The binder covers a largely helical surface, with its connecting loops, on a tetratricopeptide repeat-containing protein from Roseateles. Aromatic, leucine and proline side chains lie here among acidic residues and arginines. All structures and outcomes described below are computational predictions, and none is an experimental measurement.

Target sequence: MPKFHSLLHSCCIVLAALTSTALHAAALEDAQALWASGKRDQAIQAAENALKTTPDDPRLRFTLGTMLMEQRQLERARVIFTSLIEDYPDLADPYNNLAVIHAARGEYEAARQSLTRALELQPDHAQAQENLGDVLMRLAQQAYERALKQPLGDDSALRLKLQRVSDLNNGKRPAS

Starting antibody Fv: VH: EVQLVESGGGLVQPGGSLRLSCAASGFTEDWPSTHWVRQAPGKGLEWVASIFPWFDSIYYADSVKGRFTISADTSKNTAYLQMNSLRAEDTAVYYCARSYGPRGLDYWGQGTLVTVSS VL: DIQMTQSPSSLSASVGDRVTITCRASQSIGNYLAWYQQKPGKAPKLLIYSASRLASGVPSRFSGSRSGTDFTLTISSLQPEDFATYYCQQYFSKSWTFGQGTKVEIK

Modelled complex:
Amino acid sequence: MPKFHSLLHSCCIVLAALTSTALHAAALEDAQALWASGKRDQAIQAAENALKTTPDDPRLRFTLGTMLMEQRQLERARVIFTSLIEDYPDLADPYNNLAVIHAARGEYEAARQSLTRALELQPDHAQAQENLGDVLMRLAQQAYERALKQPLGDDSALRLKLQRVSDLNNGKRPAS
Amino acid sequence: EVQLVESGGGLVQPGGSLRLSCAASGFTEDWPSTHWVRQAPGKGLEWVASIFPWFDSIYYADSVKGRFTISADTSKNTAYLQMNSLRAEDTAVYYCARSYGPRGLDYWGQGTLVTVSS
Amino acid sequence: DIQMTQSPSSLSASVGDRVTITCRASQSIGNYLAWYQQKPGKAPKLLIYSASRLASGVPSRFSGSRSGTDFTLTISSLQPEDFATYYCQQYFSKSWTFGQGTKVEIK
């Protein structure tokens, strides 16, 4: 007989442990597969259900946070990444994603600070470096806009700088 | 239940190399990180290196950068510490430890002794 | 690196005593501090994390607190199994550091 009791519990002892344990161990992968297949609400629900069993798993928490960001549930995602930072202050990725949320809200100085922390932890974090570049360009645009509110003599060069940086920024967003 | 077992310690000459292993057993696939902490005889605890394989995060103490390499083989539930260019001050008991959830280093092995001596 | 200065380096106490151990960080680390107990020949055991949160299975006579960069481990009524060395550890930076330890000995 296989791992199951032959007559009365054909999968009972090992099937309960097999199916529960094997499916439990694959919960992150199941949520990611649902997401990849376009079943986004089901993927989020699967990740949330898995967290009831393993509430401390940083991989599952991070994955849920990214799914929520993609669904534009930014406050829920922010809470998750903030809690990850509280538990794992030495992981760079949650700071990068928190910066993306800040940037989506127009909070570019907060985004810059989060990206600075990510790069202190992981200087070769390519996504964080690109996101920092994008955020700095947004901060430069804001500084030029503020400079134009106090009219000086000829401001034509400043207006050109603002136009160029504004054109660049309209085609880019920080990535997660 | 989770159990961590270190191995690979021993006596080695200065300038030599050793590879330590940290084998995990009795746990599921939710092992997010491995950390090495050492303790010289009669001295306190010193952090050595950390790896978060899923996040591709690796950190080293300044005292071991460029000489030690931490790695993991998730298919074997094992982490490694490759120690090269060993010095007398590397003599210590080496513990592997795991950060489980948000709770600091909540699982530790029994340690393996490394002695660097002529 | 963030230095963790632990005091005292040793103390003698009797069963039933209240014991207080202090750890000071050289810069702000928020609540990212843990306390460990280590008995001779054994691996360390986690007592407190996040400055004040009790680890699973740790008796309630242990508590942790924070005031700025000063952290305190308190044992409210010392028991025979509490004679050990205690370490604080910050995990805010990518380079973790431990205090030098406090040995609690029987008087």

Numbering is sequential along each chain. Binder residues are marked HC (heavy chain) or LC (light chain), and unmarked residues belong to the target. At the start, HC Phe52, HC Trp54 and HC Phe55 of CDR-H2 cover a patch that includes Arg59, Phe62 and Leu91. CDR-H3 lies along Asp56, Asp87 and Tyr88, while the light chain meets Pro89, Arg117 and Leu121. Each round is compared with the baseline, the best design so far.

Round 1 combines HC P32V, HC F55Q and LC F92I, and ranks far lower. In the baseline, HC Pro32 rests on Pro58, LC Phe92 lies against Arg117, and HC Phe55 contacts Pro58, Arg59, Phe62, Leu91 and Asp93. The variant has no reliable placement. Removing aromatic surface from both chains is a plausible cause, but the swaps cannot be separated.

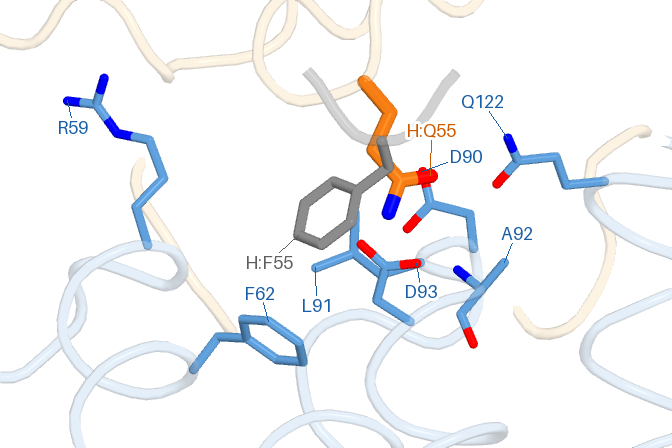
HC F55Q near Arg59, Phe62 and Leu91, with the old side chain gray, the new one orange and target residues blue. Here and below, any dashes link polar atoms that lie close in one sampled model; the text follows the consensus of the predictions, so the two can differ.

Round 2 tests HC F55W alone, which is strongly disfavored by the calculation. Tryptophan keeps the aromatic character, yet no dependable complex emerges. The larger indole may not fit where phenylalanine sits among Pro58, Phe62 and Leu91.

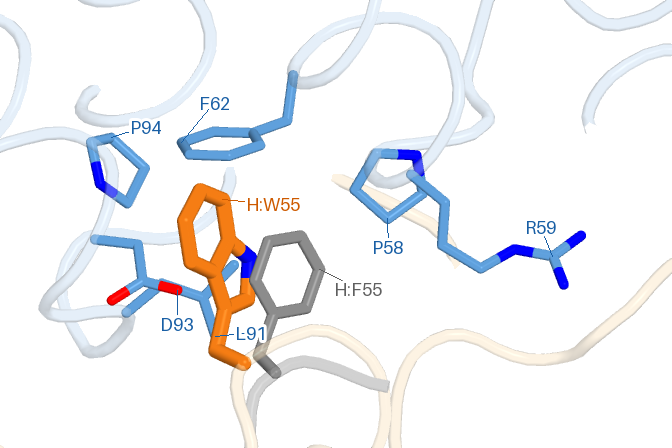
HC F55W laid onto the earlier pose, beside Pro58, Phe62 and Leu91.

In round 3, HC Y59F, HC G101L and LC S93G together underperform in silico. HC Tyr59 hydrogen-bonds to the Asp90 backbone, and phenylalanine lacks its hydroxyl. HC Gly101 bonds through its own backbone to Tyr88, an approach that leucine could obstruct. LC Ser93 only grazes the target. The new binding mode is uncertain, so these explanations remain conjecture.

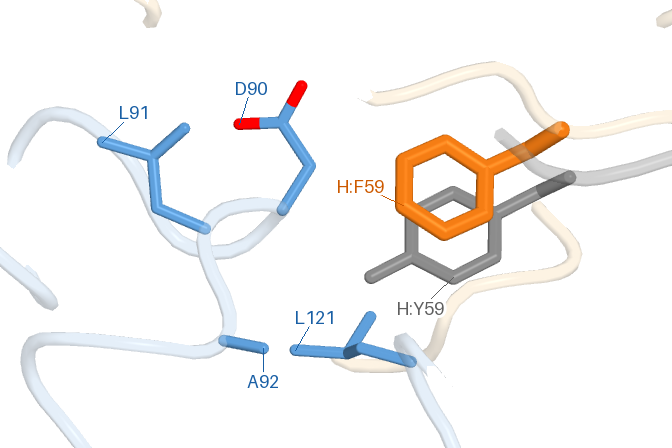
HC Y59F with Asp90, Leu91 and Leu121.

Round 4 introduces HC D30N and is far inferior by the score. HC Asp30 only brushes Asp57 and Arg59, yet its neutral counterpart leaves the complex without a clear geometry. Such light contacts do not explain the size of the drop.

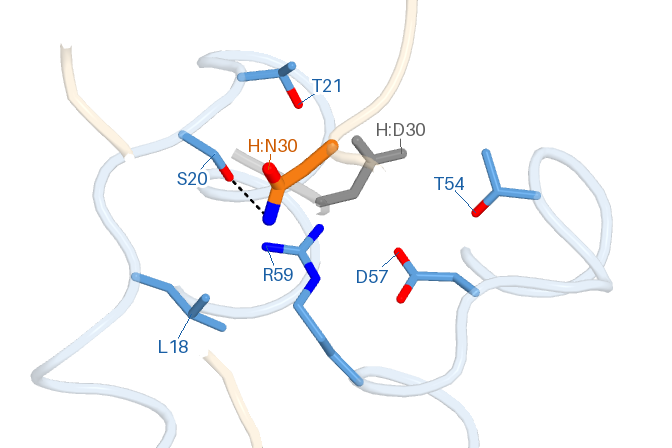
HC D30N near Asp57 and Arg59.

HC F55Y, in round 5, ranks much lower. A single added hydroxyl is enough to make the predicted pose unreliable. Taken with the tryptophan result, this suggests that the site around Phe62 and Leu91 has little tolerance for either extra bulk or extra polarity.

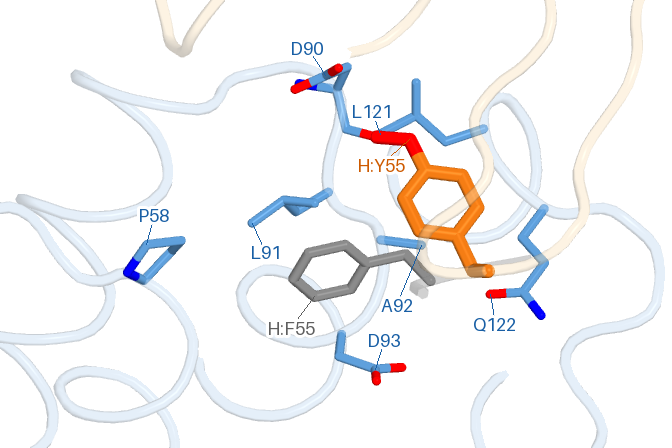
HC F55Y with Pro58, Leu91 and Asp93.

Round 6 joins HC S57D, HC S99A and HC Y100F, a set the calculation strongly disfavors. HC Ser57 skims Leu91 and Gln122, HC Tyr100 skims Tyr88, and HC Ser99 has no consistent partner. The variant cannot be placed with confidence. A new carboxylate beside Leu91 could be costly, though the old contacts offer little evidence.

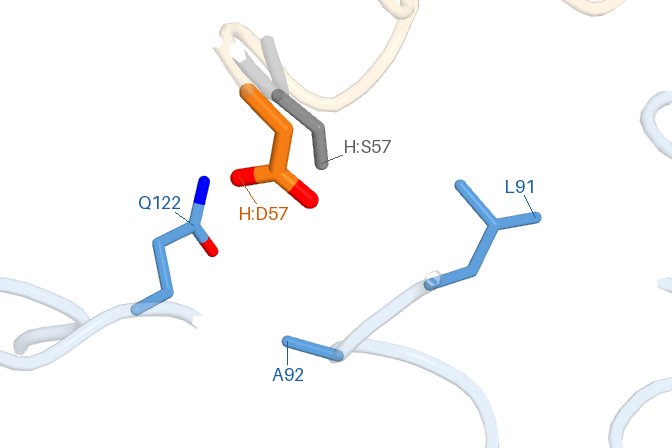
HC S57D laid onto the earlier pose, near Leu91 and Gln122.

With LC Y91A in round 7, the design underperforms by a wide margin. The tyrosine lies against Pro89, and aromatic rings pair well with the nonpolar face of proline. Alanine probably leaves that surface uncovered, and the prediction settles on no credible arrangement.

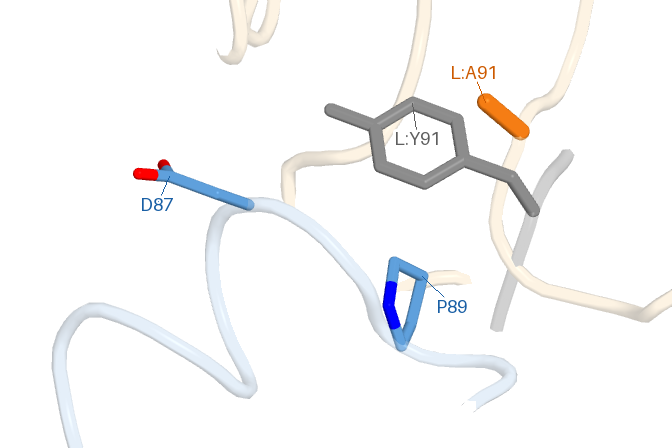
LC Y91A with Asp87 and Pro89.

Round 8 makes the swap HC R103F and ranks far lower. The arginine forms a salt bridge with Asp56, whereas the phenylalanine variant lacks a trustworthy pose. An uncharged ring is presumably a poor match for this acidic stretch of the target.

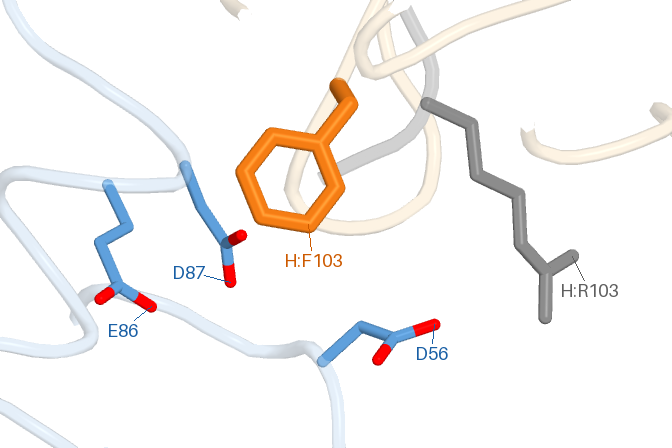
HC R103F laid onto the earlier pose, near Asp56, Glu86 and Asp87.

Round 9, comprising HC F52V, HC G101D and LC Y32D, is markedly inferior by the score. HC Phe52 covers Asp90 and Leu91, HC Gly101 bonds to Tyr88, and LC Tyr32 bonds to the Ile85 backbone while resting on Glu86 and Pro89. No convincing complex results. Lost aromatic packing and new negative charge near an acidic surface may both contribute.

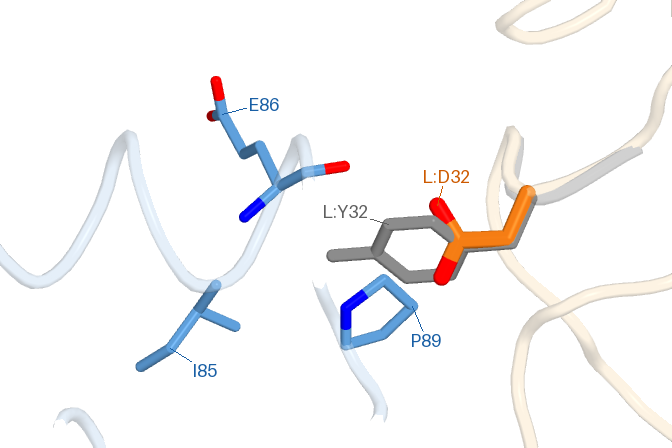
LC Y32D laid onto the earlier pose, with Ile85, Glu86 and Pro89.

Round 10 brings in HC T28P, HC W54F and LC S93D, and ranks higher. HC Phe54 keeps the contact with Arg59 but, in this prediction, not the one with Phe62. HC residue 28 shifts from grazing His24 to grazing Thr21, and LC residue 93 still only skims Asp90 and Arg117. Elsewhere, HC Glu29 gains packing against His24 while LC Tyr91 loses Pro89. Proline could stiffen CDR-H1 and aspartate could complement Arg117, but the contacts reveal no clear cause. All three swaps enter the baseline.

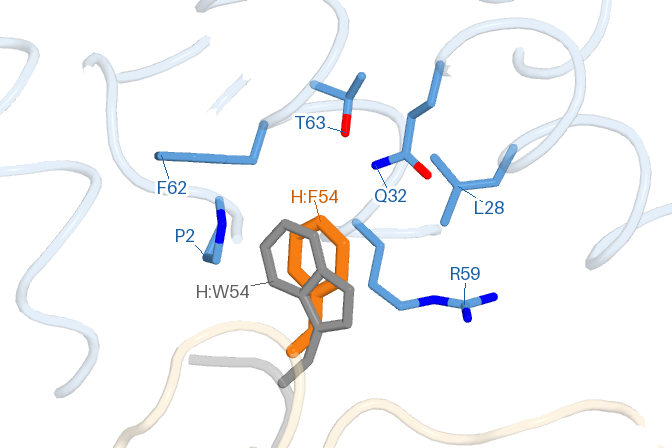
HC W54F with Leu28, Arg59 and Phe62.

In round 11, HC D30H, HC P32D and HC P102K are favored by the calculation. Where HC Asp30 merely brushed Arg59, histidine lies against Thr54, Asp57 and Pro58. HC Asp32 gives up the proline's contacts with Pro58 and Tyr88, and HC Phe52 picks up Pro58, while HC Glu29 leaves His24. HC Lys102 keeps the contact with Asp87 and adds a complementary charge. Broader packing and better charge matching may explain the gain, although neither is tested alone. These swaps are also carried forward.

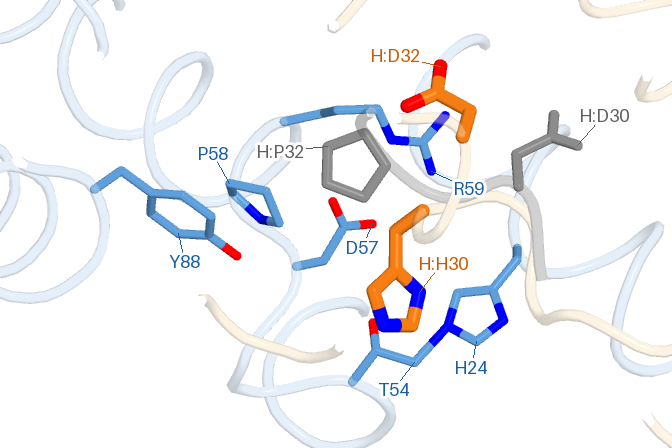
HC D30H and HC P32D near Thr54, Asp57, Pro58 and Tyr88.

Round 12 applies HC F54W, HC R103K and LC Y32V, and underperforms heavily in silico. Contacts vary somewhat between predictions of the baseline, and here HC Phe54 reaches Leu28, Arg59 and Phe62, of which tryptophan retains only Arg59. LC Val32 keeps Pro89 but loses the tyrosine's packing and backbone hydrogen bond at Glu86. Neither arginine nor lysine at HC 103 has a stable partner, and HC His30 loses Asp57. Thinner contact on both chains probably accounts for the decline.

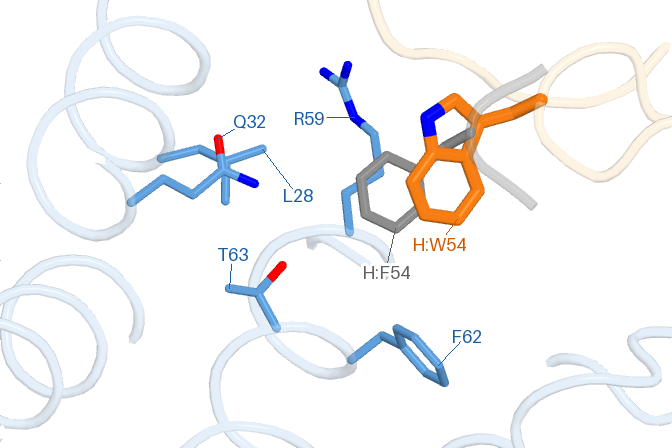
HC F54W with Leu28, Arg59 and Phe62.

The round 13 swaps, HC F54L, HC Y59N and HC Y100I, rank much lower. Leucine holds Arg59 but misses Leu28 and Phe62. HC Asn59 loses the tyrosine's packing and backbone hydrogen bond at Asp90, and HC Ile100 loses the packing and hydrogen bond at Asp56. The binder shifts, bringing HC Asp32 onto Tyr88 but separating HC Phe55 from Pro58 and HC Lys94's light-chain namesake, LC Lys94, from Glu120. The smaller side chains apparently lack the reach of the aromatic ones.

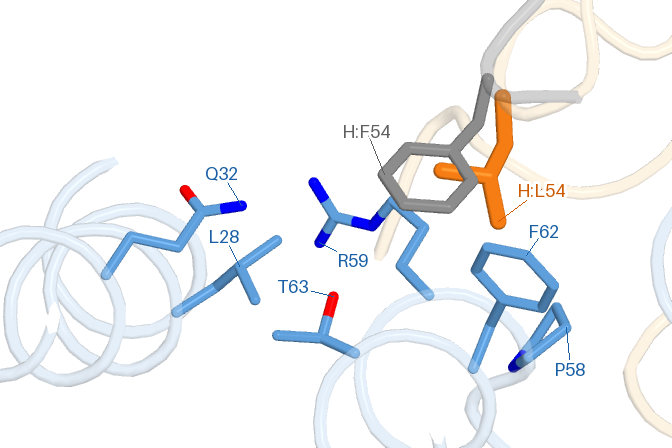
HC F54L with Leu28, Arg59 and Phe62.

Round 14 tests HC W31E, which is superior by the score. The tryptophan has no persistent target contact, and glutamate only grazes Arg59. The larger changes lie elsewhere: HC Asp32 now packs against and hydrogen-bonds to Tyr88, and the HC Arg103 backbone bonds to that of Asp87. Meanwhile, HC Phe55 loses Pro58 and LC Asp93 loses a salt bridge with Arg117. Removing the bulky ring may let the loops settle around Tyr88, perhaps helped by attraction to Arg59. The swap joins the baseline.

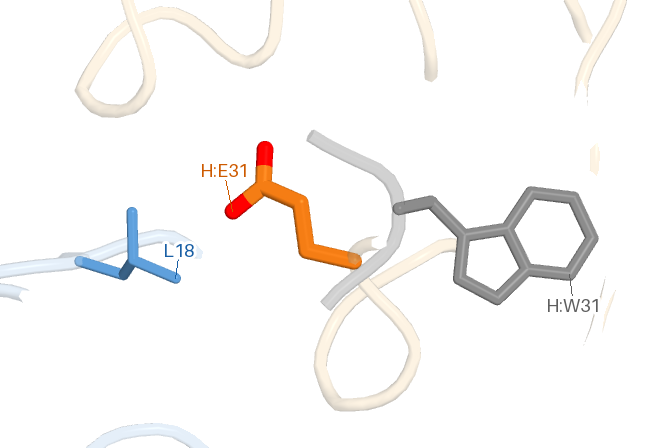
HC W31E with Leu18.

Round 15 groups HC D32S, HC F55Y and HC G101A, and is strongly disfavored. HC Asp32 and HC Gly101 both hydrogen-bond to Tyr88 in the baseline, and HC Phe55 sits on Phe62, Leu91 and Asp93. The variant's placement is unresolved. HC F55Y was damaging by itself in round 5 and may suffice here, so the effect of the other swaps is unknown.

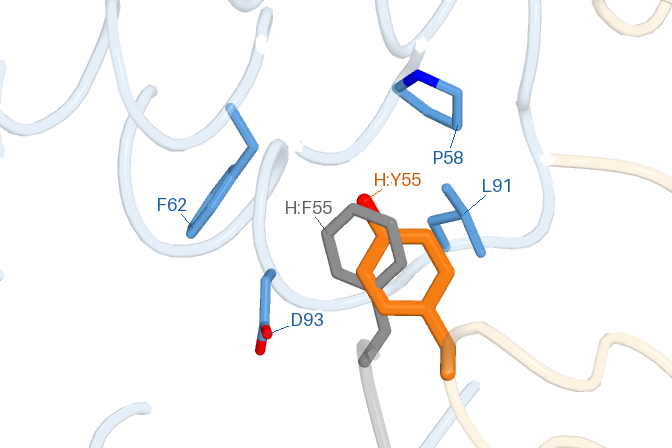
HC F55Y with Phe62, Leu91 and Asp93.

In round 16, HC S57T, HC Y100F and LC Y32V rank far lower. HC Thr57 and HC Phe100 turn glancing contacts into packing against Leu91 and Asp56, respectively. LC Val32 keeps Pro89 but loses Glu86 and the bond to the Ile85 backbone. As the binder moves, HC Glu29 forms a salt bridge with Arg59, and HC His30 and HC Phe55 replace HC Phe52 on Pro58, but HC Asp32 releases Tyr88. The new contacts seem not to compensate for the lost hydrogen bonds.

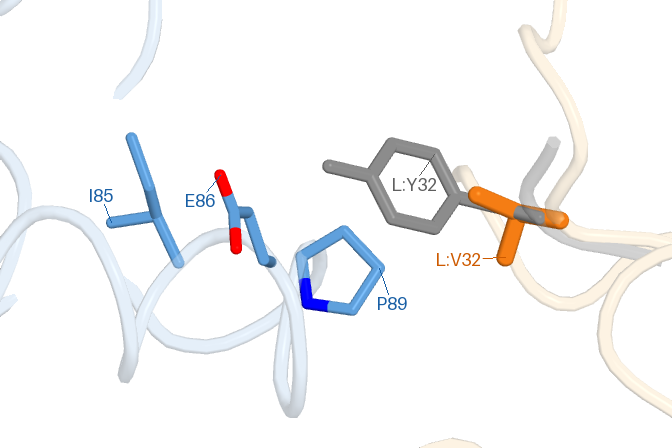
LC Y32V with Ile85, Glu86 and Pro89.

Round 17 introduces HC S99K and underperforms in silico. The serine only brushes Tyr88, whereas lysine hydrogen-bonds to the Asp87 backbone. LC Trp96 also gains a bond to Asp90, and HC Phe55 trades Asp93 for Pro58. However, HC Asp32 again loses Tyr88, which suggests that the long side chain disturbs a more valuable arrangement.

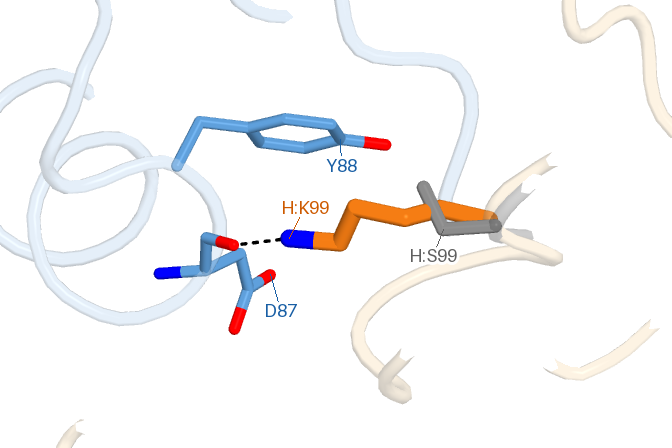
HC S99K with Asp87 and Tyr88.

The best design overall is the baseline from round 14, which ranks far higher than the start and has a confidently predicted interface. It carries HC T28P, HC D30H, HC W31E, HC P32D, HC W54F, HC P102K and LC S93D.

Final sequence: VH: EVQLVESGGGLVQPGGSLRLSCAASGFPEHEDSTHWVRQAPGKGLEWVASIFPFFDSIYYADSVKGRFTISADTSKNTAYLQMNSLRAEDTAVYYCARSYGKRGLDYWGQGTLVTVSS VL: DIQMTQSPSSLSASVGDRVTITCRASQSIGNYLAWYQQKPGKAPKLLIYSASRLASGVPSRFSGSRSGTDFTLTISSLQPEDFATYYCQQYFDKSWTFGQGTKVEIK

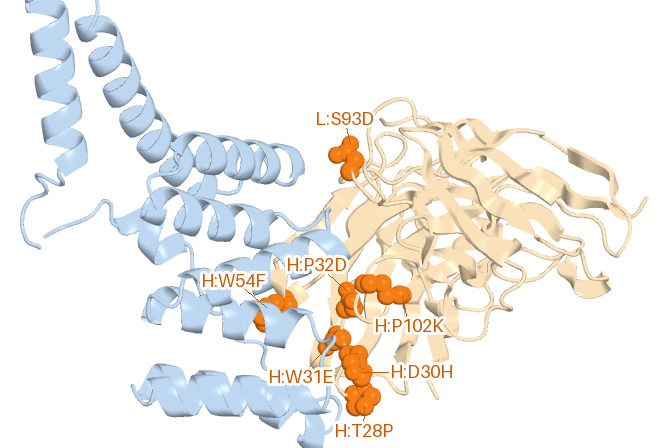
The whole final complex, with the target pale blue, the binder pale orange and side chains that differ from the start as orange spheres.

For this target, the predictions favor aromatic packing next to a network of hydrogen bonds around Tyr88. Phenylalanines at HC 52, 54 and 55 cover Pro58, Arg59, Phe62 and Leu91, with the clearest evidence at HC 55. Tyr88 is held by HC Asp32 and the backbones of HC Gly101 and HC Lys102. The acidic surroundings appear to suit basic residues, with HC Lys102 against Asp87 and HC Arg103 now forming a salt bridge with Asp90. Tyrosines at HC 59 and LC 32 reach the target's backbone, while LC Tyr91 covers Pro89, LC Phe92 meets Arg117 and LC Lys94 rests on Leu121. At the margin, glutamate is preferred to tryptophan at HC 31.

Single swaps argue against tryptophan or tyrosine at HC 55, alanine at LC 91, phenylalanine at HC 103, asparagine at HC 30 and lysine at HC 99. Combined swaps suggest, less firmly, keeping glycine at HC 101 and tyrosine at HC 59, HC 100 and LC 32. The predictions also tend to disfavor new contacts gained at the expense of the hold on Tyr88.